Interviewer: The target is a collagen-like protein from Bacteroidota, possibly just one domain of it: MKETVKFFTIFCMAWGLFSCGGDDGEVGPQGPQGNQGPQGIQGEAGTANVTYSDWMSVNYLSGGAQQNNIMGLEIFKGSEFNLDTDVALVYGRKNSGTNAGVYALPFSLNSQSEYYYYVLAEGTGGTHLQVRVTTTDGGTNLFTYFDEYRYVVIPGGTAASAKSSTKGGISQAAPDYTKMNYGEIAKLFNISE

The starting design is a 63-residue minibinder: MWERLKAINAELEEIMKGLSPEDRAELERLANAATQEYADHPEGEKAYRRYQELRAEYAPRVQ

Folding the sequences together gives this model.
């Protein structure tokens, strides 16, 4: 019973012992019920605990040029994310142009004096996963390099068992996921699209 | 909270369009400081109150 933690509301199971119902591929709520990113999609059996979001259109707090801006991606409630053991990865997607592709954050765009990164910050409702963007020259920008963001969450106990199928049954130490590019992560965890 | 922060930022951006250049520049600076307040305190209530104060002060100045 590892469906979403949602609504299980109070005592259903593990994290969802408190009741989460369901099966979400949908937008999940966050704090107050708003348009929040969806709960991640559970992968195949070997990656059962890895979750990932849909590609989320860029939606910064301010629509104007700023020295700093922020986009909230998700709030993880209760024990949904353990800061000591779990890994969050964030990717930006540029959909068109010469450099179209998917890039891991943190990302430096030196030609525009822009820096794109992410944080996990504790706040109301739980652990907030946020993209943060800043200029590096004291100026202001709109931060339009990426069109969308996606996050991937890899729970601390997942990696060794999730990947055991690749090497003749011999268990291997988990790789450092922060050093893998998006294609490697998506293939490893069977992330669609 | 995120939706409330987004909505009030959109209102301030509309207010900015109707301000004198001096008032717009000042509101932009103050709104950016409130964005930093949210970065420092992601529960959002302090930043939201700052945005509300700015809306109340600057909305009447729209030409």
């Amino acid at each position: 019973m590892k469906e979403t933690v949602k609504f299980f509301t109070i005592f259903c199971m593990a994290w969802g012992l408190f009741s989460c119902g369901g099966d979400d591929g949908e937008v999940g709520p966050q704090g107050p019920q708003g348009n929040q990113g969806p709960q991640g999609i559970q992968g195949e059996a070997g990656t059962a605990n890895v979750t990932y979001s849909d590609w989320m259109s860029v939606n910064y707090l301010s629509g104007g040029a700023q020295q700093n801006n922020i986009m909230g991606l998700e709030i993880f409630k209760g024990s949904e994310f353990n800061l000591d053991t779990d890994v969050a990865l964030v990717y930006g997607r540029k959909n068109s142009g010469t450099n179209a592709g998917v890039y891991a954050l943190p990302f430096s765009l030196n030609s525009q004096s822009e820096y794109y990164y992410y944080v996990l910050a504790e706040g109301t409702g739980g652990t907030h996963l946020q993209v943060r963007v800043t200029t590096t020259d004291g100026g202001t920008n709109l931060f339009t390099y990426f069109d969308e963001y996606r996050y991937v969450v890899i729970p601390g106990g997942t990696a060794a068992s999730a990947k055991s199928s690749t090497k003749g049954g011999i268990s291997q130490a988990a790789p450092d996921y922060t050093k893998m590019n998006y294609g490697e992560i998506a293939k490893l965890f069977n992330i669609s699209e | 909270m995120w939706e409330r922060l987004k909505a009030i930022n959109a209102e301030l951006e509309e207010i900015m369009k109707g301000l004198s250049p001096e008032d717009r520049a000042e509101l932009e600076r103050l709104a950016n400081a409130a964005t930093q307040e949210y970065a420092d305190h992601p529960e959002g209530e302090k930043a939201y109150r700052r945005y509300q104060e700015l809306r109340a002060e600057y909305a009447p100045r729209v030409q």

How does it sit?

Designer: Every structure and outcome here is computed, and nothing is measured. The binder's first helix lies along the target's Asn59 to Gly63 loop, with binder Trp2 against target Tyr60, Leu61 and Met71. Its second helix reaches target Leu61, Ile70 and Arg132, and the following loop meets target Ala121 and Thr124.

Interviewer: The first trial is Lys6→Arg in the binder. The lysine hydrogen-bonds to target Asn59 and the backbone of Tyr60, and rests against Leu61. What happens?

Designer: Predicted binding is weaker, and the model cannot place the variant reliably. Arginine keeps the charge, but its broader tip may fit this arrangement less well.

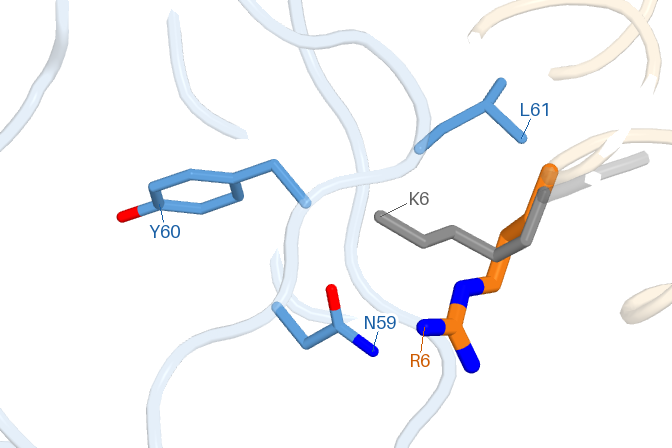
Lys6→Arg beside target Asn59, Tyr60 and Leu61, with the old side chain gray, the new one orange and target residues blue. Here and below, any dashes link polar atoms that lie close in one sampled model; a bond that most other predictions lack is treated as absent in the text.

Interviewer: What about Tyr51→Ala, in the third helix, where the tyrosine only grazes target Leu61?

Designer: Computed binding goes down, with no dependable pose. So faint a contact hardly explains that; the ring may help hold the binder's helices together.

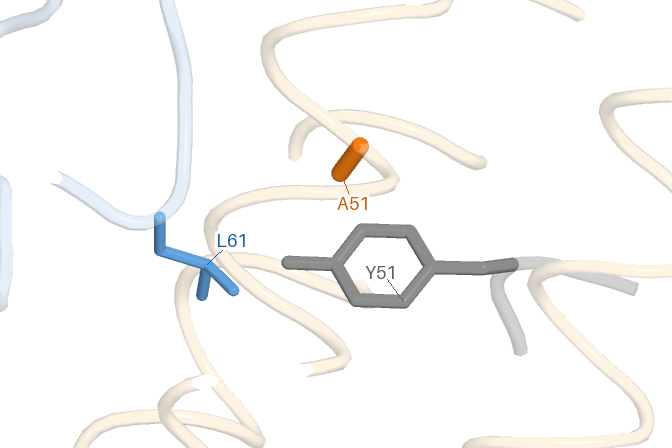
Tyr51→Ala, shown with target Leu61.

Interviewer: In the second helix, Gln36 brushes target Asn68. How does Gln36→Met fare?

Designer: It is less likely to bind, by the model, and its placement is uncertain. Methionine gives up a polar amide, which might matter beside an asparagine.

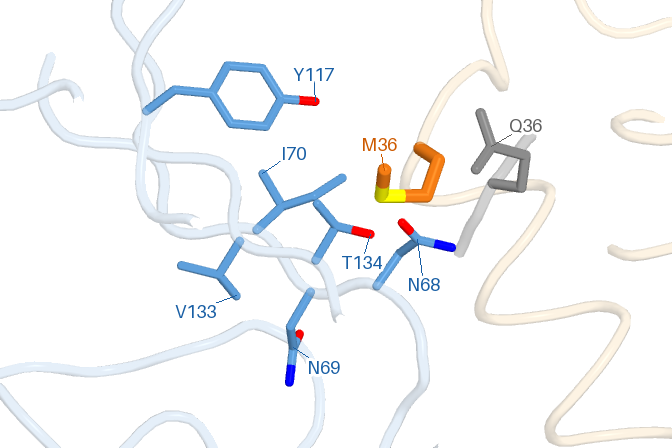
Gln36→Met near target Asn68, Asn69 and Ile70.

Interviewer: Leu5, in the first helix, lightly touches target Leu61. And Leu5→Lys?

Designer: That lowers computed binding and leaves the pose unresolved. A charge probably sits poorly beside the target's hydrophobic leucine.

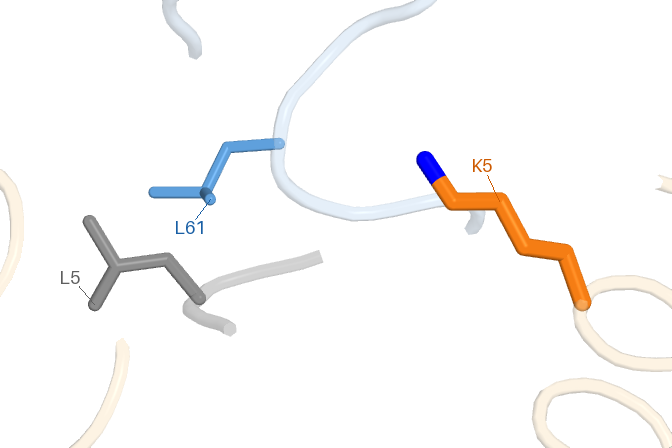
Leu5→Lys next to target Leu61.

Interviewer: Nearby Glu3 has no consistent contact with the target. What does Glu3→Asn do?

Designer: Predicted binding weakens, and no trustworthy pose emerges. The contacts offer no explanation, though asparagine generally favors helices less than glutamate does.

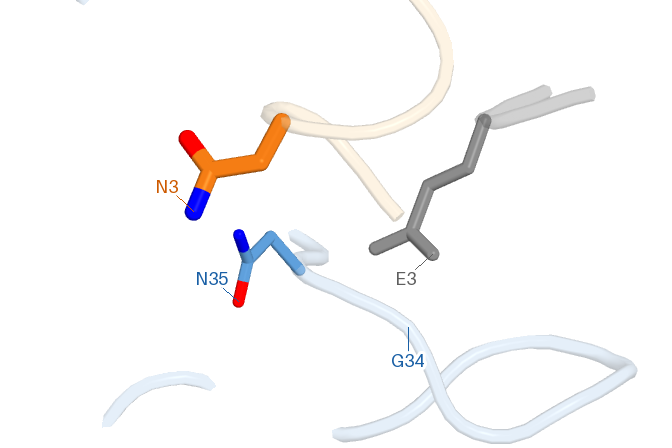
Glu3→Asn, with target Gly34 and Asn35.

Interviewer: Gly44 begins the third helix and also lacks a steady target contact. What comes of Gly44→Pro?

Designer: Computed binding goes up sharply, making this the current lead. The proline nestles against target Pro29 and Thr124, and the binder shifts. Its Trp2 and Glu3 gain hydrogen bonds to target Asn59, while its Lys6 loses the bond to Tyr60's backbone and its Asn9 eases off Leu61. Proline restricts the backbone and often suits a helix's first turn, so it may steady the neighboring binder loop.

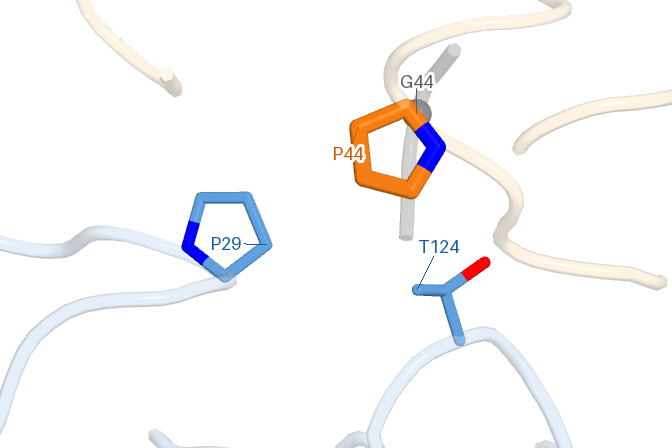
Gly44→Pro with target Pro29 and Thr124.

Interviewer: On that lead, Asn9 only skims target Leu61 and Ser62. What about Asn9→His?

Designer: Predicted binding is stronger, so the current lead now carries both Pro44 and His9. The histidine lies against target Leu61, and its flat ring plausibly covers the leucine better than a small amide can. Binder Thr35 also settles against Leu61, and binder Glu13 hydrogen-bonds to target Ser62 while letting go of Gly63.

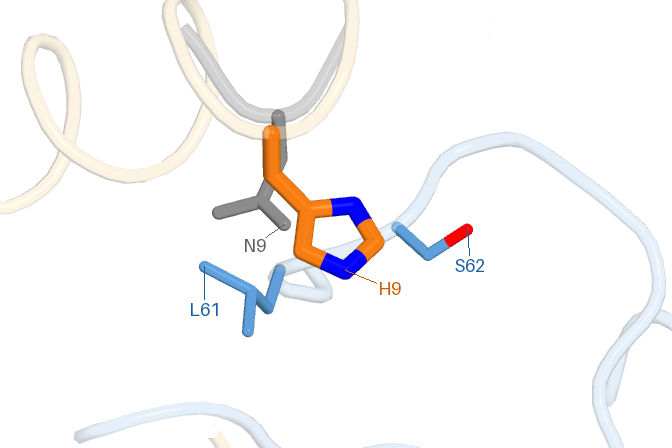
Asn9→His beside target Leu61 and Ser62.

Interviewer: Tyr38, in the second helix, makes glancing contact with target Ile70, His128 and Gln130. How does Tyr38→Leu compare?

Designer: Computed binding is about level, so the lead keeps its tyrosine. The leucine sits against target Ile70, as binder Thr35 and Ala39 now do. The aromatic ring seems dispensable, but the closer fit brings no clear gain.

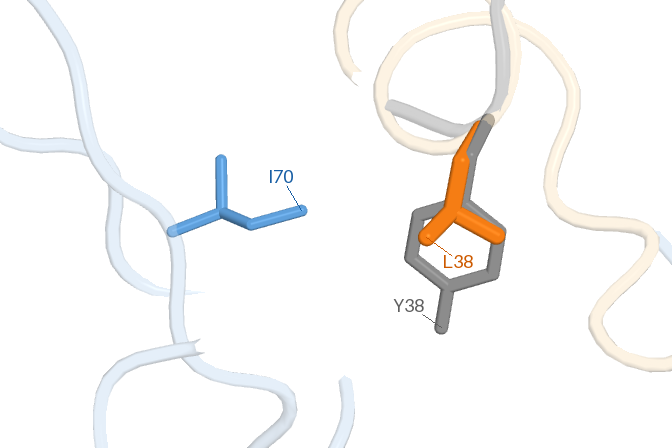
Tyr38→Leu beside target Ile70.

Interviewer: Asp40, in the same helix, forms a salt bridge with target Arg132. What happens with Asp40→Trp?

Designer: The variant is far less likely to bind, by the model, which finds no convincing placement. Tryptophan cannot supply the negative charge that pairs with arginine, and its bulk may add to the problem.

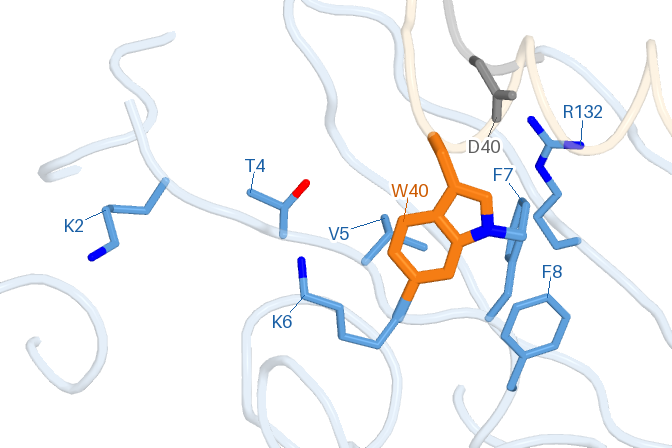
Asp40→Trp with target Arg132 and residues near the target's N-terminus, including Lys2 and Lys6.

Interviewer: Back in the first helix, Glu13 hydrogen-bonds to target Ser62. And Glu13→Gln?

Designer: Computed binding drops. The glutamine loses that bond and merely brushes target Gln66, although binder His9 gains contact with Ser62. The two side chains are similar in size, so the charged carboxylate is probably the better partner for serine.

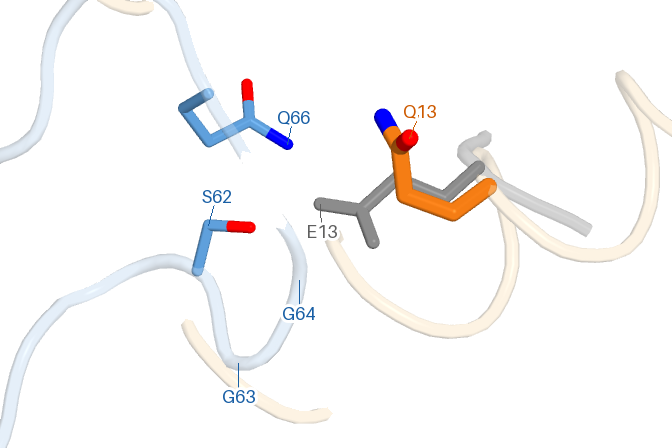
Glu13→Gln near target Ser62, Gly63, Gly64 and Gln66.

Interviewer: Lys6→Arg comes up again, now on the current lead. Here the lysine hydrogen-bonds to target Asn59 and lies along Asn59, Tyr60 and Leu61. What is the result?

Designer: Predicted binding is essentially unchanged, and lysine stays. Arginine hydrogen-bonds to the backbone of target Asn59 and Tyr60 and still touches Leu61. The same replacement set the starting design back, so tolerance apparently depends on the rest of the binder, perhaps on its shifted pose.

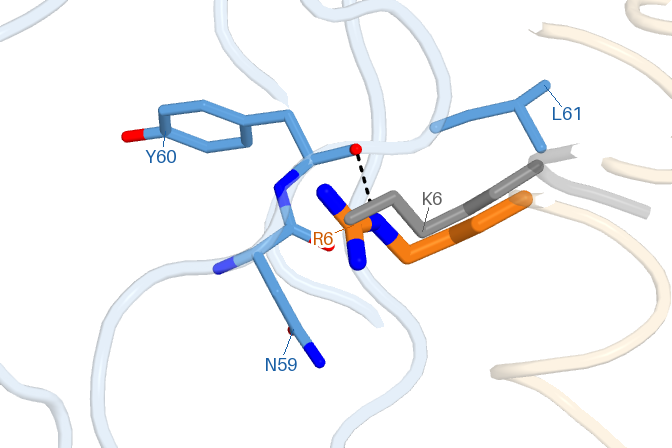
Lys6→Arg on the current lead, with target Asn59, Tyr60 and Leu61.

Interviewer: Met1, at the binder's tip, has no lasting target contact. What does Met1→Tyr bring?

Designer: Weaker predicted binding. Yet the tyrosine reaches target Ile75, binder Trp2 meets target Gly72, and binder His9 and Glu13 lean on target Ser62. These added contacts leave the decline unexplained.

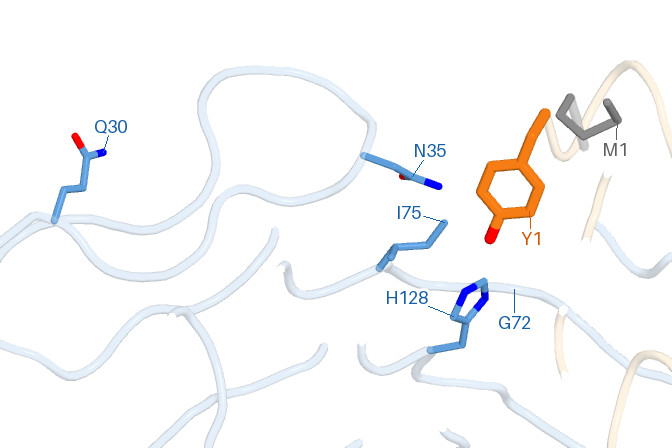
Met1→Tyr with target residues including Gly72 and Ile75.

Interviewer: Leu5 still just grazes target Leu61. How about Leu5→Glu?

Designer: Computed binding falls steeply, and the pose becomes unreliable. Both charges have now fared poorly here, suggesting that the position needs a nonpolar side chain, whether for the target's leucine or for the binder's own core.

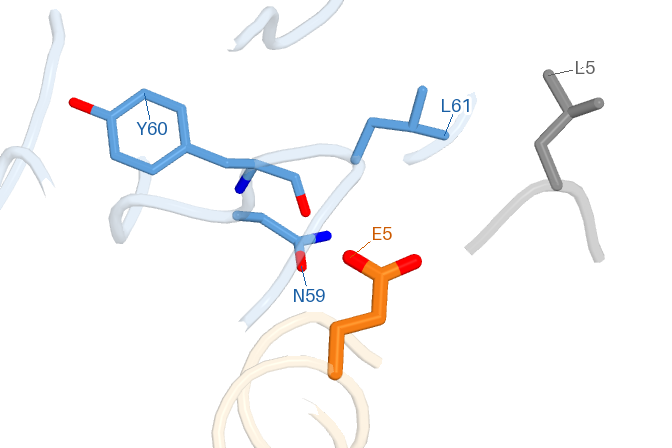
Leu5→Glu near target Asn59, Tyr60 and Leu61.

Interviewer: Pro42, in the binder's loop, fits against target Ala121, Gly123 and His128, with a backbone-to-backbone hydrogen bond to Thr124. What follows from Pro42→Phe?

Designer: By the model, it is less likely to bind. Phenylalanine keeps the backbone bond and touches target Val119, Ala121, His128 and Gln130, but the binder moves. Despite gains elsewhere, its Glu3 and Lys6 lose hydrogen bonds to target Asn59, and its Ala39 loses one to Gln130. The large ring may push the binder out of position, or the loop may miss proline's stiffness.

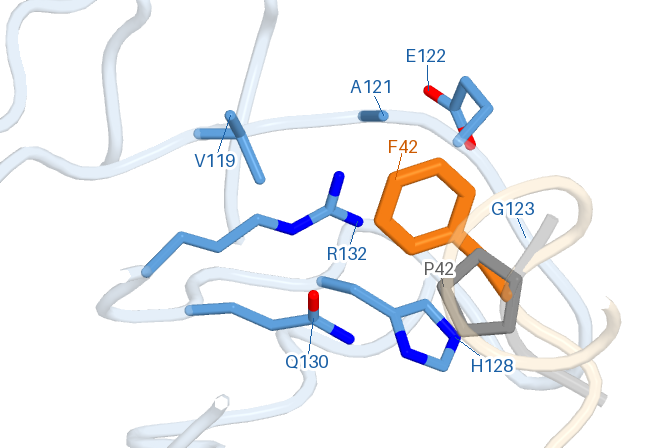
Pro42→Phe among target Val119, Ala121, Gly123, His128 and Gln130.

Interviewer: In the current lead, Pro44 makes only light contact with target Thr124. What about Pro44→Gln?

Designer: Predicted binding is much weaker, with no well-defined pose. Glycine and glutamine both trail proline by far despite its slight contact, which suggests that its main contribution is backbone shape.

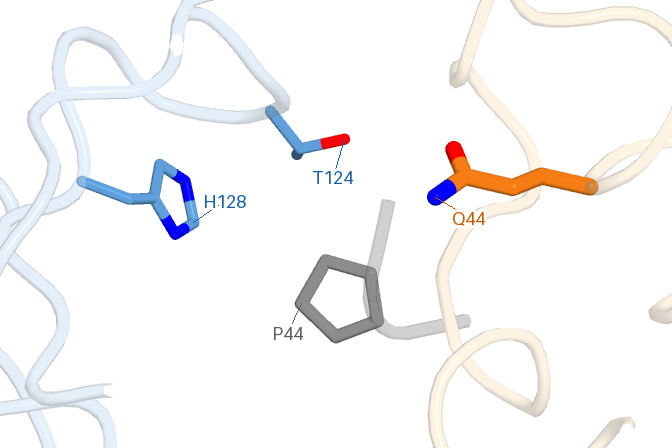
Pro44→Gln near target Thr124 and His128.

Interviewer: Which design is best overall?

Designer: The one combining Gly44→Pro and Asn9→His. Its predicted binding is far stronger than the start's, and its interface is modelled with confidence: MWERLKAIHAELEEIMKGLSPEDRAELERLANAATQEYADHPEPEKAYRRYQELRAEYAPRVQ

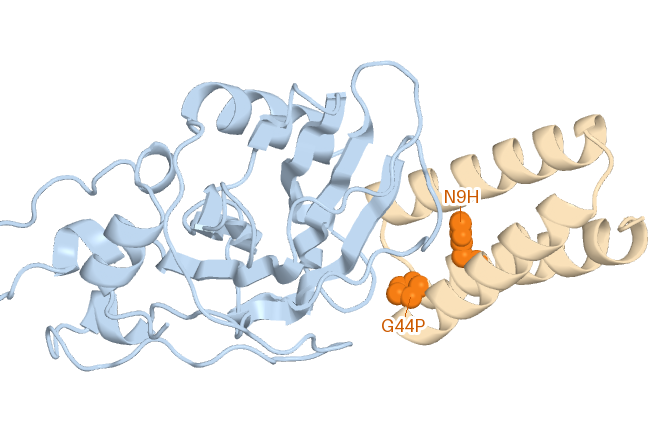
The final complex, with the target pale blue, the binder pale orange and the side chains of binder His9 and Pro44 as orange spheres.

Interviewer: So what does this target want from a binder?

Designer: The predictions favor covering target Leu61, here with binder Trp2, Lys6, His9 and Thr35, while Trp2 also reaches target Ile70 and Met71. Around that patch they favor polar partners: binder Glu3 and Lys6 for target Asn59, with arginine tolerated at position 6 in the lead, and binder Glu13 for target Ser62. Target Arg132 appears to want an acid at binder position 40, beside the backbone hydrogen bonds from binder Ala39 to target Gln130 and Arg132.

They also favor prolines at binder positions 42 and 44, near the target's Ala121 to Thr124 stretch, and keeping binder Tyr51 and Gln36. Position 38 accepts tyrosine or leucine. They disfavor charge at position 5, a neutral amide at 13, and the bulky aromatics tried at 1, 40 and 42, even where those add contacts.